# Side-chain recognition between a nanobody and a bacterial effector-binding domain-containing protein

Target sequence: MRISEPRIVERPAQPYVAITASVPMTRMAATLPPLNGEVFGWLEARDIAPAGAPLWKYNVIDMDGDLEIEVGVPVAERVAGDDRVRSGVLPAGRYATLRHAGHPDELVDATGALLSWADGEGLRWDVADSPAGERWAARVEFYLTDPDEEPDLNRWETDLVFKLAD

Starting nanobody sequence: EVQLVESGGGLVQPGGSLRLSCAASGFKLSFHYMSWVRQAPGKGLEWIGRISYRGNTRYNPSLQSLVTISRDNSKNTLYLQMNSLRAEDTATYYCARRDYGKRESQYWGQGTTVTVSS

In silico complex, binder last:
Amino acid sequence: MRISEPRIVERPAQPYVAITASVPMTRMAATLPPLNGEVFGWLEARDIAPAGAPLWKYNVIDMDGDLEIEVGVPVAERVAGDDRVRSGVLPAGRYATLRHAGHPDELVDATGALLSWADGEGLRWDVADSPAGERWAARVEFYLTDPDEEPDLNRWETDLVFKLAD
Amino acid sequence: EVQLVESGGGLVQPGGSLRLSCAASGFKLSFHYMSWVRQAPGKGLEWIGRISYRGNTRYNPSLQSLVTISRDNSKNTLYLQMNSLRAEDTATYYCARRDYGKRESQYWGQGTTVTVSS
């Protein structure tokens, strides 16, 4: 597993549009990837340029139930959404980040490495308990590699970008 | 209607340079992956490279030192710059559009022919 050295990055607010899905972890690989293409099509229909790689934003994590995940695309300025594709903003502030290079099955271990690193640094996540699970302000994976362009999964790159508490 | 029209082909001497153009209509090329592909006489298709919707380029490793893909969004035109041309670069050159989430290009131009001959 290849990971960058974790670091803290100050980020400006980042608008995005996304489709929200509630799925158990076992259904993510079947359910979420087609939503990427749907969001790109939604943007083109409205002549709104994508501003970066597609993202998955984990809003609610419950390992015994469903995760609430936004599948989206960053945009330069906030836009109006609709009932299916909604507008959101990644909050400005400090993020703990690392880049993973390798098979996406390794992302669990890469996530564990980032979480352990932040704990060792005495950092606190922007997360709160809720009845539905842990609610994260911004726990984001940016998929830098397009699956349809890179059949060797060991060459995929993903940025982990997790909001720290203020 | 989606259309792609390549131009700029012709006869060129070995060692020369040539810039091909691909004019897109019916869509904005900046929303898609745009590719260049060539076919030498009697050969199969050879992928040259592409520019992504973000403007990032990726090339066939065997060609990457010889070619440059660019675009001009205001003219809705894709370009292929080719340098140090050799006889083996004689081919019909196509541009193609691929949408995010699709494996293959859905729209192709008719091609423009480049002949490298002394």

The target is a bacterial effector-binding domain-containing protein, or possibly one domain of it. The site includes a helix bearing Asn36, Phe40 and Glu44, the loop that follows from Asp47 to Pro54, and an acidic loop containing Asp146, Asp148 and Glu149. It thus offers both nonpolar surface and negative charge to the binder's three complementarity-determining regions (CDRs).

All structures here, and all gains or losses in binding, are computed rather than measured. Each design is made from and compared with the parent sequence, meaning the best one so far. Residues are numbered sequentially along each chain, not by an antibody convention.

## Design 1: Y100D

Y100D puts a short, acidic side chain in CDR3, where Tyr100 lies against the target's Asn36, Phe40, Pro54 and Asp146. Compared with the starting sequence, it is predicted to reduce affinity greatly. No reliable bound structure emerges, but aspartate probably gives up the ring's packing while bringing negative charge toward the target's Asp146. The parent is kept.

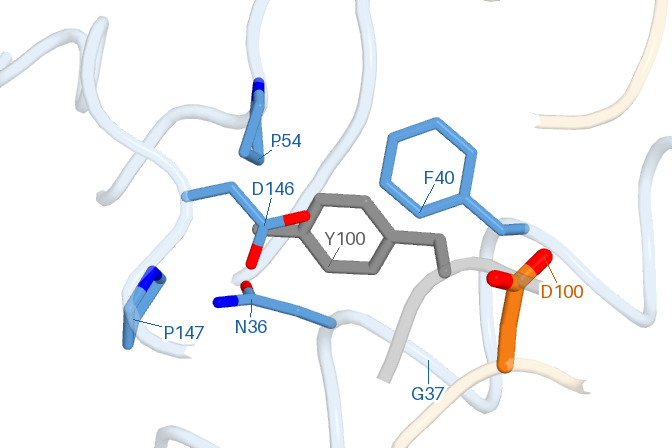
Y100D is overlaid on the parent's pose, with the old side chain gray, the new one orange and target residues, including Asn36, Phe40, Pro54 and Asp146, blue. These views use one predicted model apiece and draw its polar contacts as dashes; only those that persist from model to model count as bonds in the text.

## Design 2: F31H

Phe31 in CDR1 rests on the target's Glu44, Asp47, Ile48, Ala49 and Pro50. F31H is expected to leave the binder holding the target far less tightly. The variant cannot be placed with confidence. In this parent, the smaller, more polar ring may lose packing without adequate compensation, and Phe31 stays.

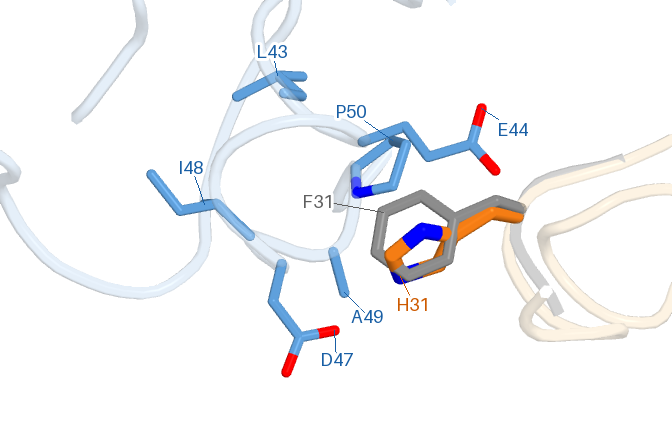
F31H is laid onto the parent's pose beside target residues Glu44 and Asp47 to Pro50.

## Design 3: F31H+K102H

The same replacement of Phe31, beside the target's Asp47 to Pro50, is paired with histidine in place of CDR3's Lys102, which only grazes the target's Asp148. The complex is predicted to be much less stable, and its geometry is uncertain. Since F31H alone suffices for a large loss, little can be learned about K102H. Neither is retained.

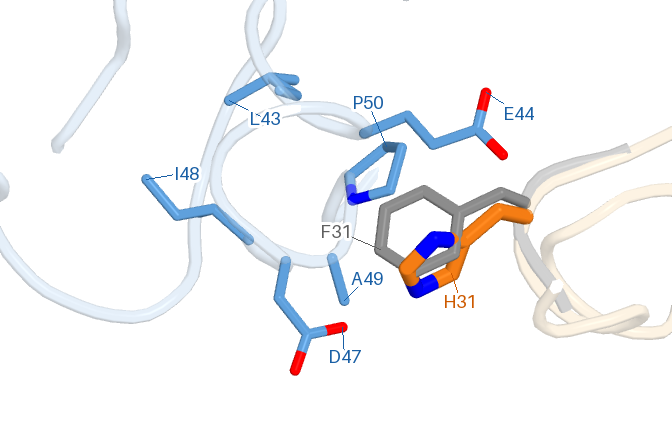
The F31H substitution of this pair is superimposed on the parent's pose near target residues Glu44, Asp47 and Ile48.

## Design 4: R98K+R103F

In CDR3, Arg98 forms salt bridges with the target's Asp146 and Glu149, while Arg103 leans on its Asp148. Incorporating R98K+R103F is expected to lower affinity sharply, and no dependable pose results. Lysine keeps the charge but may not span neighboring carboxylates as arginine does, and phenylalanine removes a positive charge beside the acidic loop. Either could be responsible, and both are dropped.

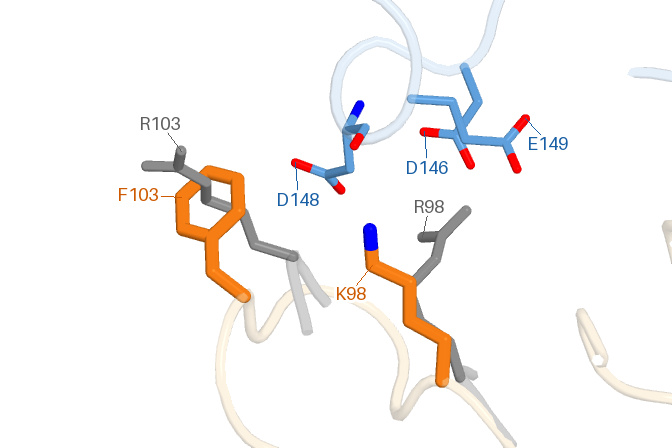
R98K+R103F is overlaid on the parent's pose with target residues Asp146, Asp148 and Glu149.

## Design 5: F27R

Phe27 in CDR1 makes only glancing contact with the target's Glu44. Relative to the parent sequence, F27R is predicted to weaken binding severely. The bound arrangement is unresolved, and so marginal a contact does not explain the loss. An effect on the shape of CDR1 in this sequence is possible. The parent is unchanged.

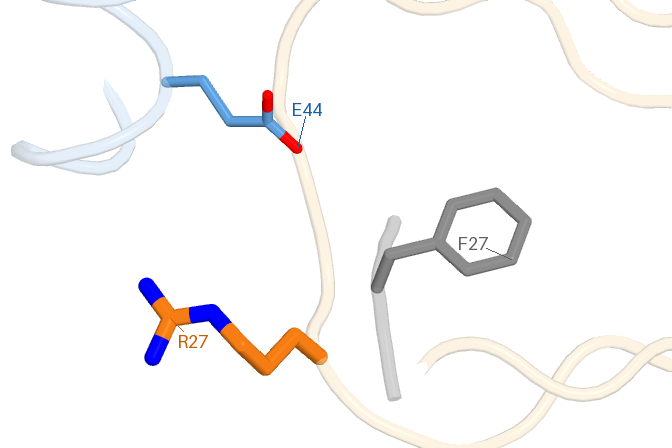
F27R is placed on the parent's pose next to the target's Glu44.

## Design 6: Y100F

Y100F removes only the hydroxyl from the binder side chain that meets the target's Asn36, Phe40, Pro54 and Asp146. The binder is expected to bind far less tightly, with no well-defined pose. Together with Y100D, this suggests that both ring and hydroxyl matter, although the parent shows no hydrogen bond to the target that would explain the hydroxyl's role. Tyr100 remains.

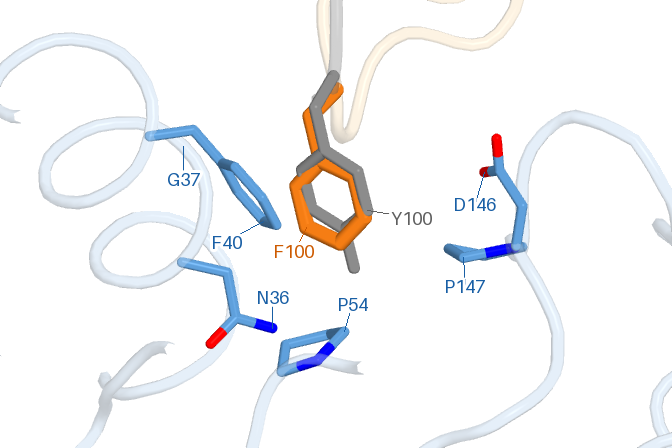
Y100F is shown among target residues Asn36, Phe40, Pro54 and Asp146.

## Design 7: R50H

Arg50 in CDR2 lies against the target's Glu149 and forms a salt bridge with it. Following R50H, the modelled complex is less stable. New contacts cannot be assigned, but histidine is shorter and mostly uncharged at neutral pH, so it probably cannot sustain the ion pair. Arginine is kept.

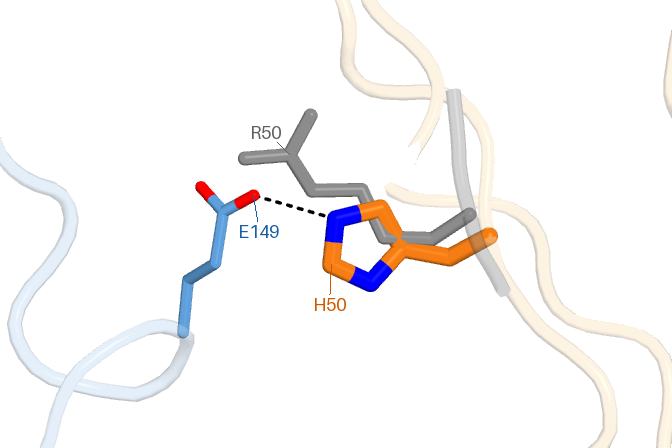
R50H appears beside the target's Glu149.

## Design 8: R50G

R50G removes altogether the binder side chain that pairs with the target's Glu149 from this position. Incorporating it is predicted to cut affinity steeply, leaving no trustworthy pose. Glycine loses the charge and the packing, and may also loosen the backbone, which could explain why it fares worse than histidine. The parent stands.

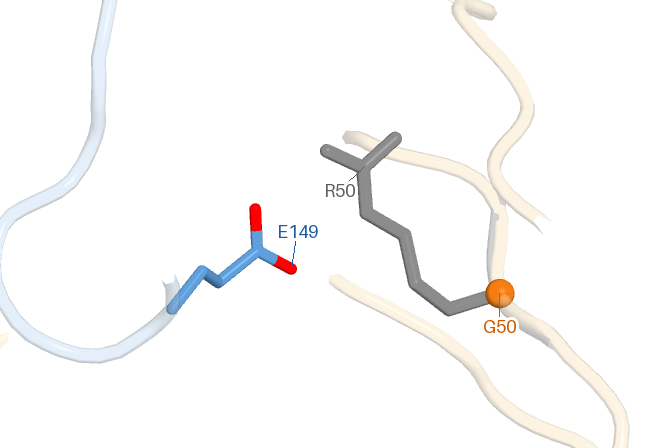
R50G is overlaid on the parent's pose near the target's Glu149.

## Design 9: F31K+K102H

Lysine replaces the binder's Phe31, which covers the target's Glu44 and Asp47 to Pro50, and histidine replaces Lys102, at the fringe of the target's Asp148. The pair is predicted to reduce affinity greatly, and no clear binding mode is found. A flexible cation may suit the partly nonpolar patch poorly despite the nearby acids, though neither substitution is isolated. Both are discarded.

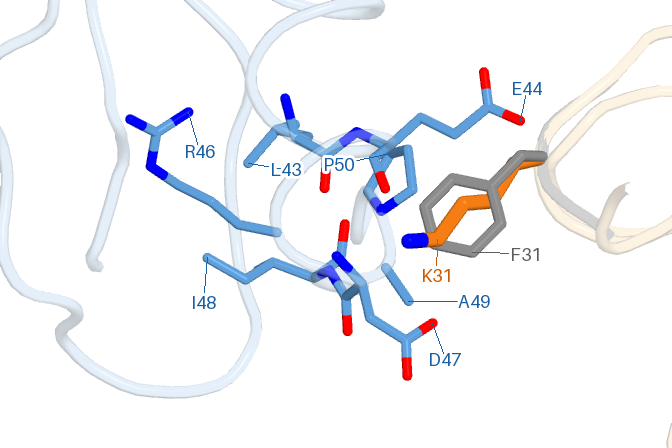
F31K is laid onto the parent's pose with target residues Glu44 and Arg46 to Pro50.

## Design 10: H32Y+Y100F

His32 in CDR1 touches and hydrogen-bonds to the target's Glu44, while the binder's Tyr100 sits against Asn36, Phe40, Pro54 and Asp146 of the target. H32Y+Y100F is expected to leave binding much weaker, with the pose undetermined. Y100F is already costly alone, so the result shows only that H32Y does not rescue it. Neither goes forward.

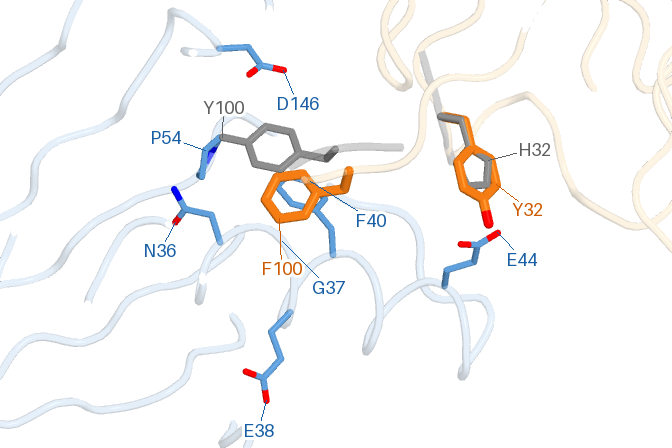
H32Y+Y100F is superimposed on the parent's pose among target residues Phe40, Glu44, Pro54 and Asp146.

## Design 11: F27R+R54L

The binder's Phe27 brushes the target's Glu44, and Arg54 in CDR2 rests on the target's Gly52. Following F27R+R54L, the complex is predicted to be more stable, and this design becomes the parent sequence.

Arg27 still makes little contact with Glu44, whereas Leu54 covers the target's Ala51 as well as Gly52. A nonpolar side chain plausibly suits these small, uncharged residues better than arginine does. Because F27R alone is strongly unfavorable, R54L accounts for the reversal when Arg27 is present, although its effect alongside Phe27 is untested.

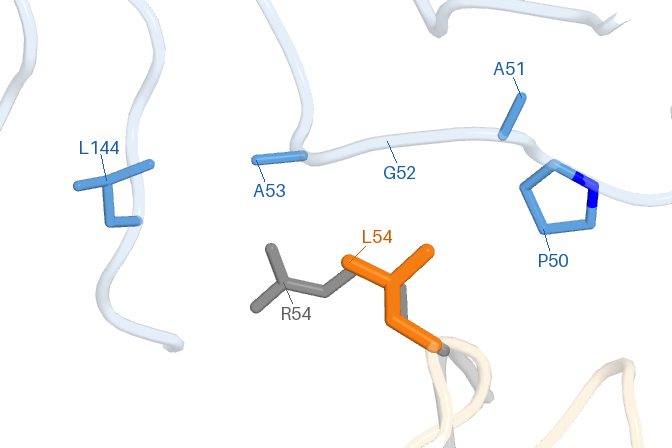
R54L is shown against target residues Pro50, Ala51, Gly52 and Ala53.

## Design 12: R98N

In the new parent, the binder's Arg98 still pairs with the target's Asp146 and Glu149. Incorporating R98N is expected to reduce affinity drastically. No convincing complex is obtained, but a short, neutral amide cannot form salt bridges, and their loss is the likely cause. Arg98 is retained.

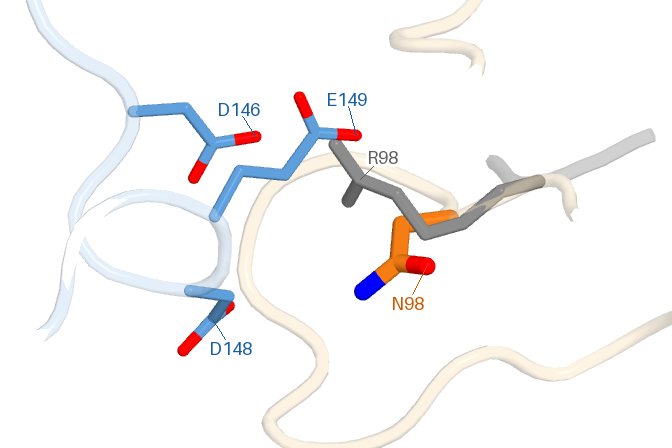
R98N is seen with target residues Asp146, Asp148 and Glu149.

## Design 13: G101N

Gly101 in CDR3 scarcely reaches the target's Asp148. G101N, compared with the parent sequence, is predicted to lower affinity. The new contacts are uncertain, and the old one explains little. Glycine may permit a backbone turn or a close approach that asparagine hinders, and it stays in place.

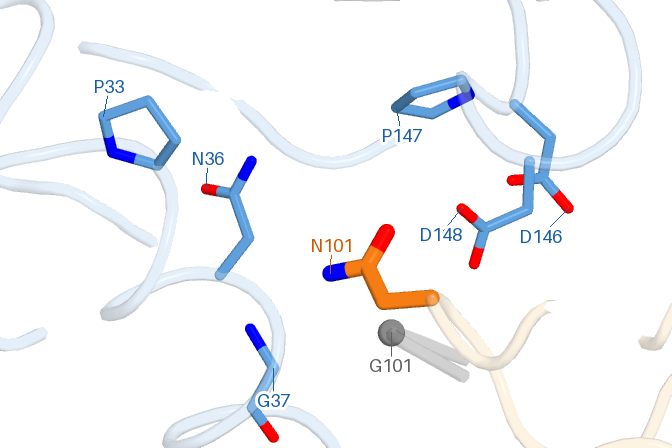
G101N is shown near target residues Asn36, Gly37 and Asp146 to Asp148.

## Design 14: L29I

Leu29 in CDR1 has no persistent contact with the target. L29I, which moves the side chain's branch point closer to the backbone, is expected to leave the binder binding more tightly. Ile29 makes no lasting contact either, so the interface offers no direct explanation. It may alter how CDR1 sits against the body of the nanobody. L29I joins the parent sequence.

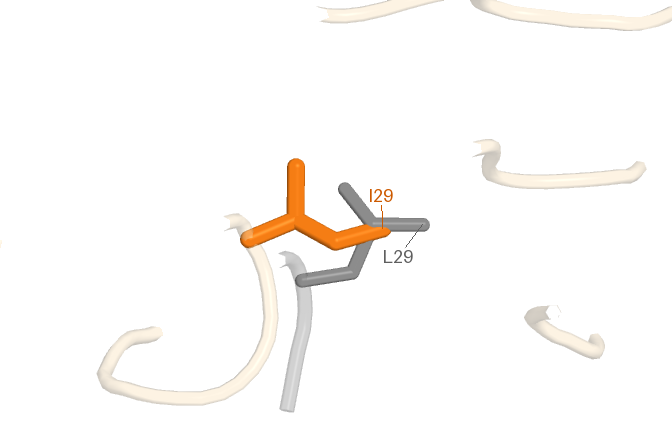
L29I is shown with no target residue near enough to be drawn.

## Design 15: F31H

F31H is now made in a parent carrying Arg27, Ile29 and Leu54, where Phe31 contacts the target's Glu44 and Asp47 to Pro50. Following the substitution, the complex is predicted to be far more stable, and this design becomes the parent.

His31 keeps the packing from Asp47 to Pro50 and adds a hydrogen bond to Asp47. Its neighbors change too. The binder's Arg27 now lies against the target's Asp47 and hydrogen-bonds to the backbone of Glu44 and Ala45. Meanwhile, the binder's Lys28 loses its packing and salt bridge with Asp47, and His32 loses its hydrogen bond to Glu44.

The same substitution is strongly unfavorable in the starting sequence, so its value depends on context. Histidine may pay off only when CDR1 can settle with Arg27 engaged, although these designs do not establish which of the earlier substitutions it needs.

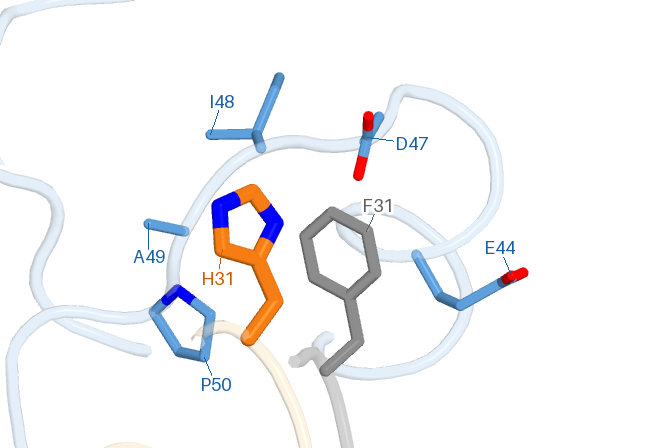
F31H is shown beside target residues Glu44, Asp47, Ile48, Ala49 and Pro50.

## Design 16: R27F+H31V

The binder's Arg27 forms a salt bridge with the target's Glu44, bonds to the backbone of Glu44 and Ala45, and touches Asp47. Its His31 bonds to Asp47 and lies along the loop as far as Pro50. Incorporating R27F+H31V is predicted to reduce affinity heavily, with no reliable pose. Neither new side chain can supply those polar interactions, which probably explains the loss, but their shares cannot be separated. Both are set aside.

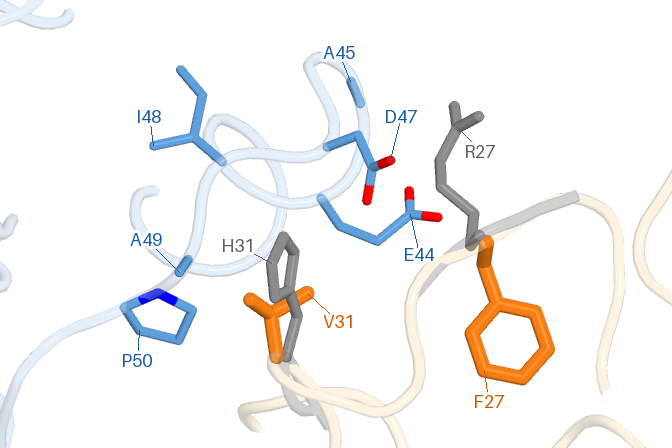
R27F+H31V is overlaid on the parent's pose with target residues Glu44, Ala45 and Asp47 to Pro50.

## Design 17: Y53R+R97K

Tyr53 in CDR2 rests against the target's Phe40 and Pro50 and hydrogen-bonds to its Gly52 backbone, while Arg97 in CDR3 pairs with its Glu44. Against the parent sequence, Y53R+R97K is predicted to weaken binding greatly, and the geometry is unsettled. Arginine may replace the aromatic packing poorly, lysine may reach Glu44 less well, or both. The parent is kept.

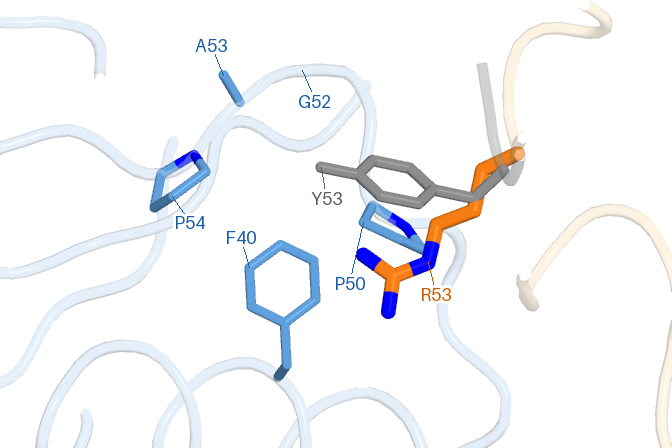
Y53R is laid onto the parent's pose near target residues Phe40, Pro50 and Gly52.

## Design 18: H31W

H31W enlarges the binder ring that hydrogen-bonds to the target's Asp47 and contacts Ile48, Ala49 and Pro50. It is expected to leave the binder far more weakly bound, and its contacts cannot be read with confidence. Tryptophan can also donate a hydrogen bond, but its bulk and differently placed donor probably fit this site poorly. His31 stays.

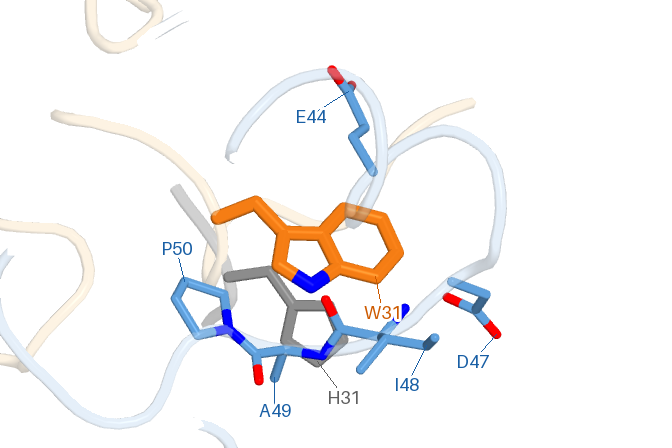
H31W appears with target residues Glu44 and Asp47 to Pro50.

## The resulting sequence and what the target favors

The best design overall is design 15, which carries F27R+L29I+F31H+R54L. It is predicted to bind far better than the starting nanobody, and its interface is modelled with confidence.

Final nanobody sequence: EVQLVESGGGLVQPGGSLRLSCAASGRKISHHYMSWVRQAPGKGLEWIGRISYLGNTRYNPSLQSLVTISRDNSKNTLYLQMNSLRAEDTATYYCARRDYGKRESQYWGQGTTVTVSS

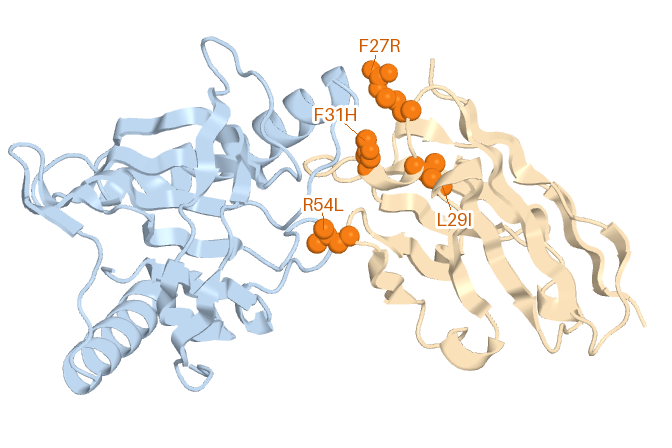
The whole final complex shows the target in pale blue and the binder in pale orange, with the side chains of F27R+L29I+F31H+R54L as orange spheres.

The predictions favor long, positively charged side chains opposite the target's acids. The binder's Arg98 pairs with Asp146, Asp148 and Glu149, its Arg50 and Arg58 with Glu149, and its Arg27 and Arg97 with Glu44. Single substitutions support this most directly at positions 50 and 98. The binder's Tyr33, which is never varied, adds a hydrogen bond to Asp146.

Over the target's Phe40, Pro50 and Pro54, they favor tyrosine at binder position 100 and, less certainly, at 53. Leucine at 54 suits the target's Ala51 and Gly52. In CDR1 they favor a combination: histidine at 31 facing the target's Asp47, arginine at 27, and isoleucine at 29 away from direct contact.

They disfavor shorter, neutral replacements for Arg50 or Arg98, removing the ring or hydroxyl of Tyr100, asparagine in place of Gly101, and tryptophan at position 31. They also warn against judging a substitution apart from its background, since F27R and F31H each lower predicted affinity sharply in the starting sequence, yet both belong to the best design.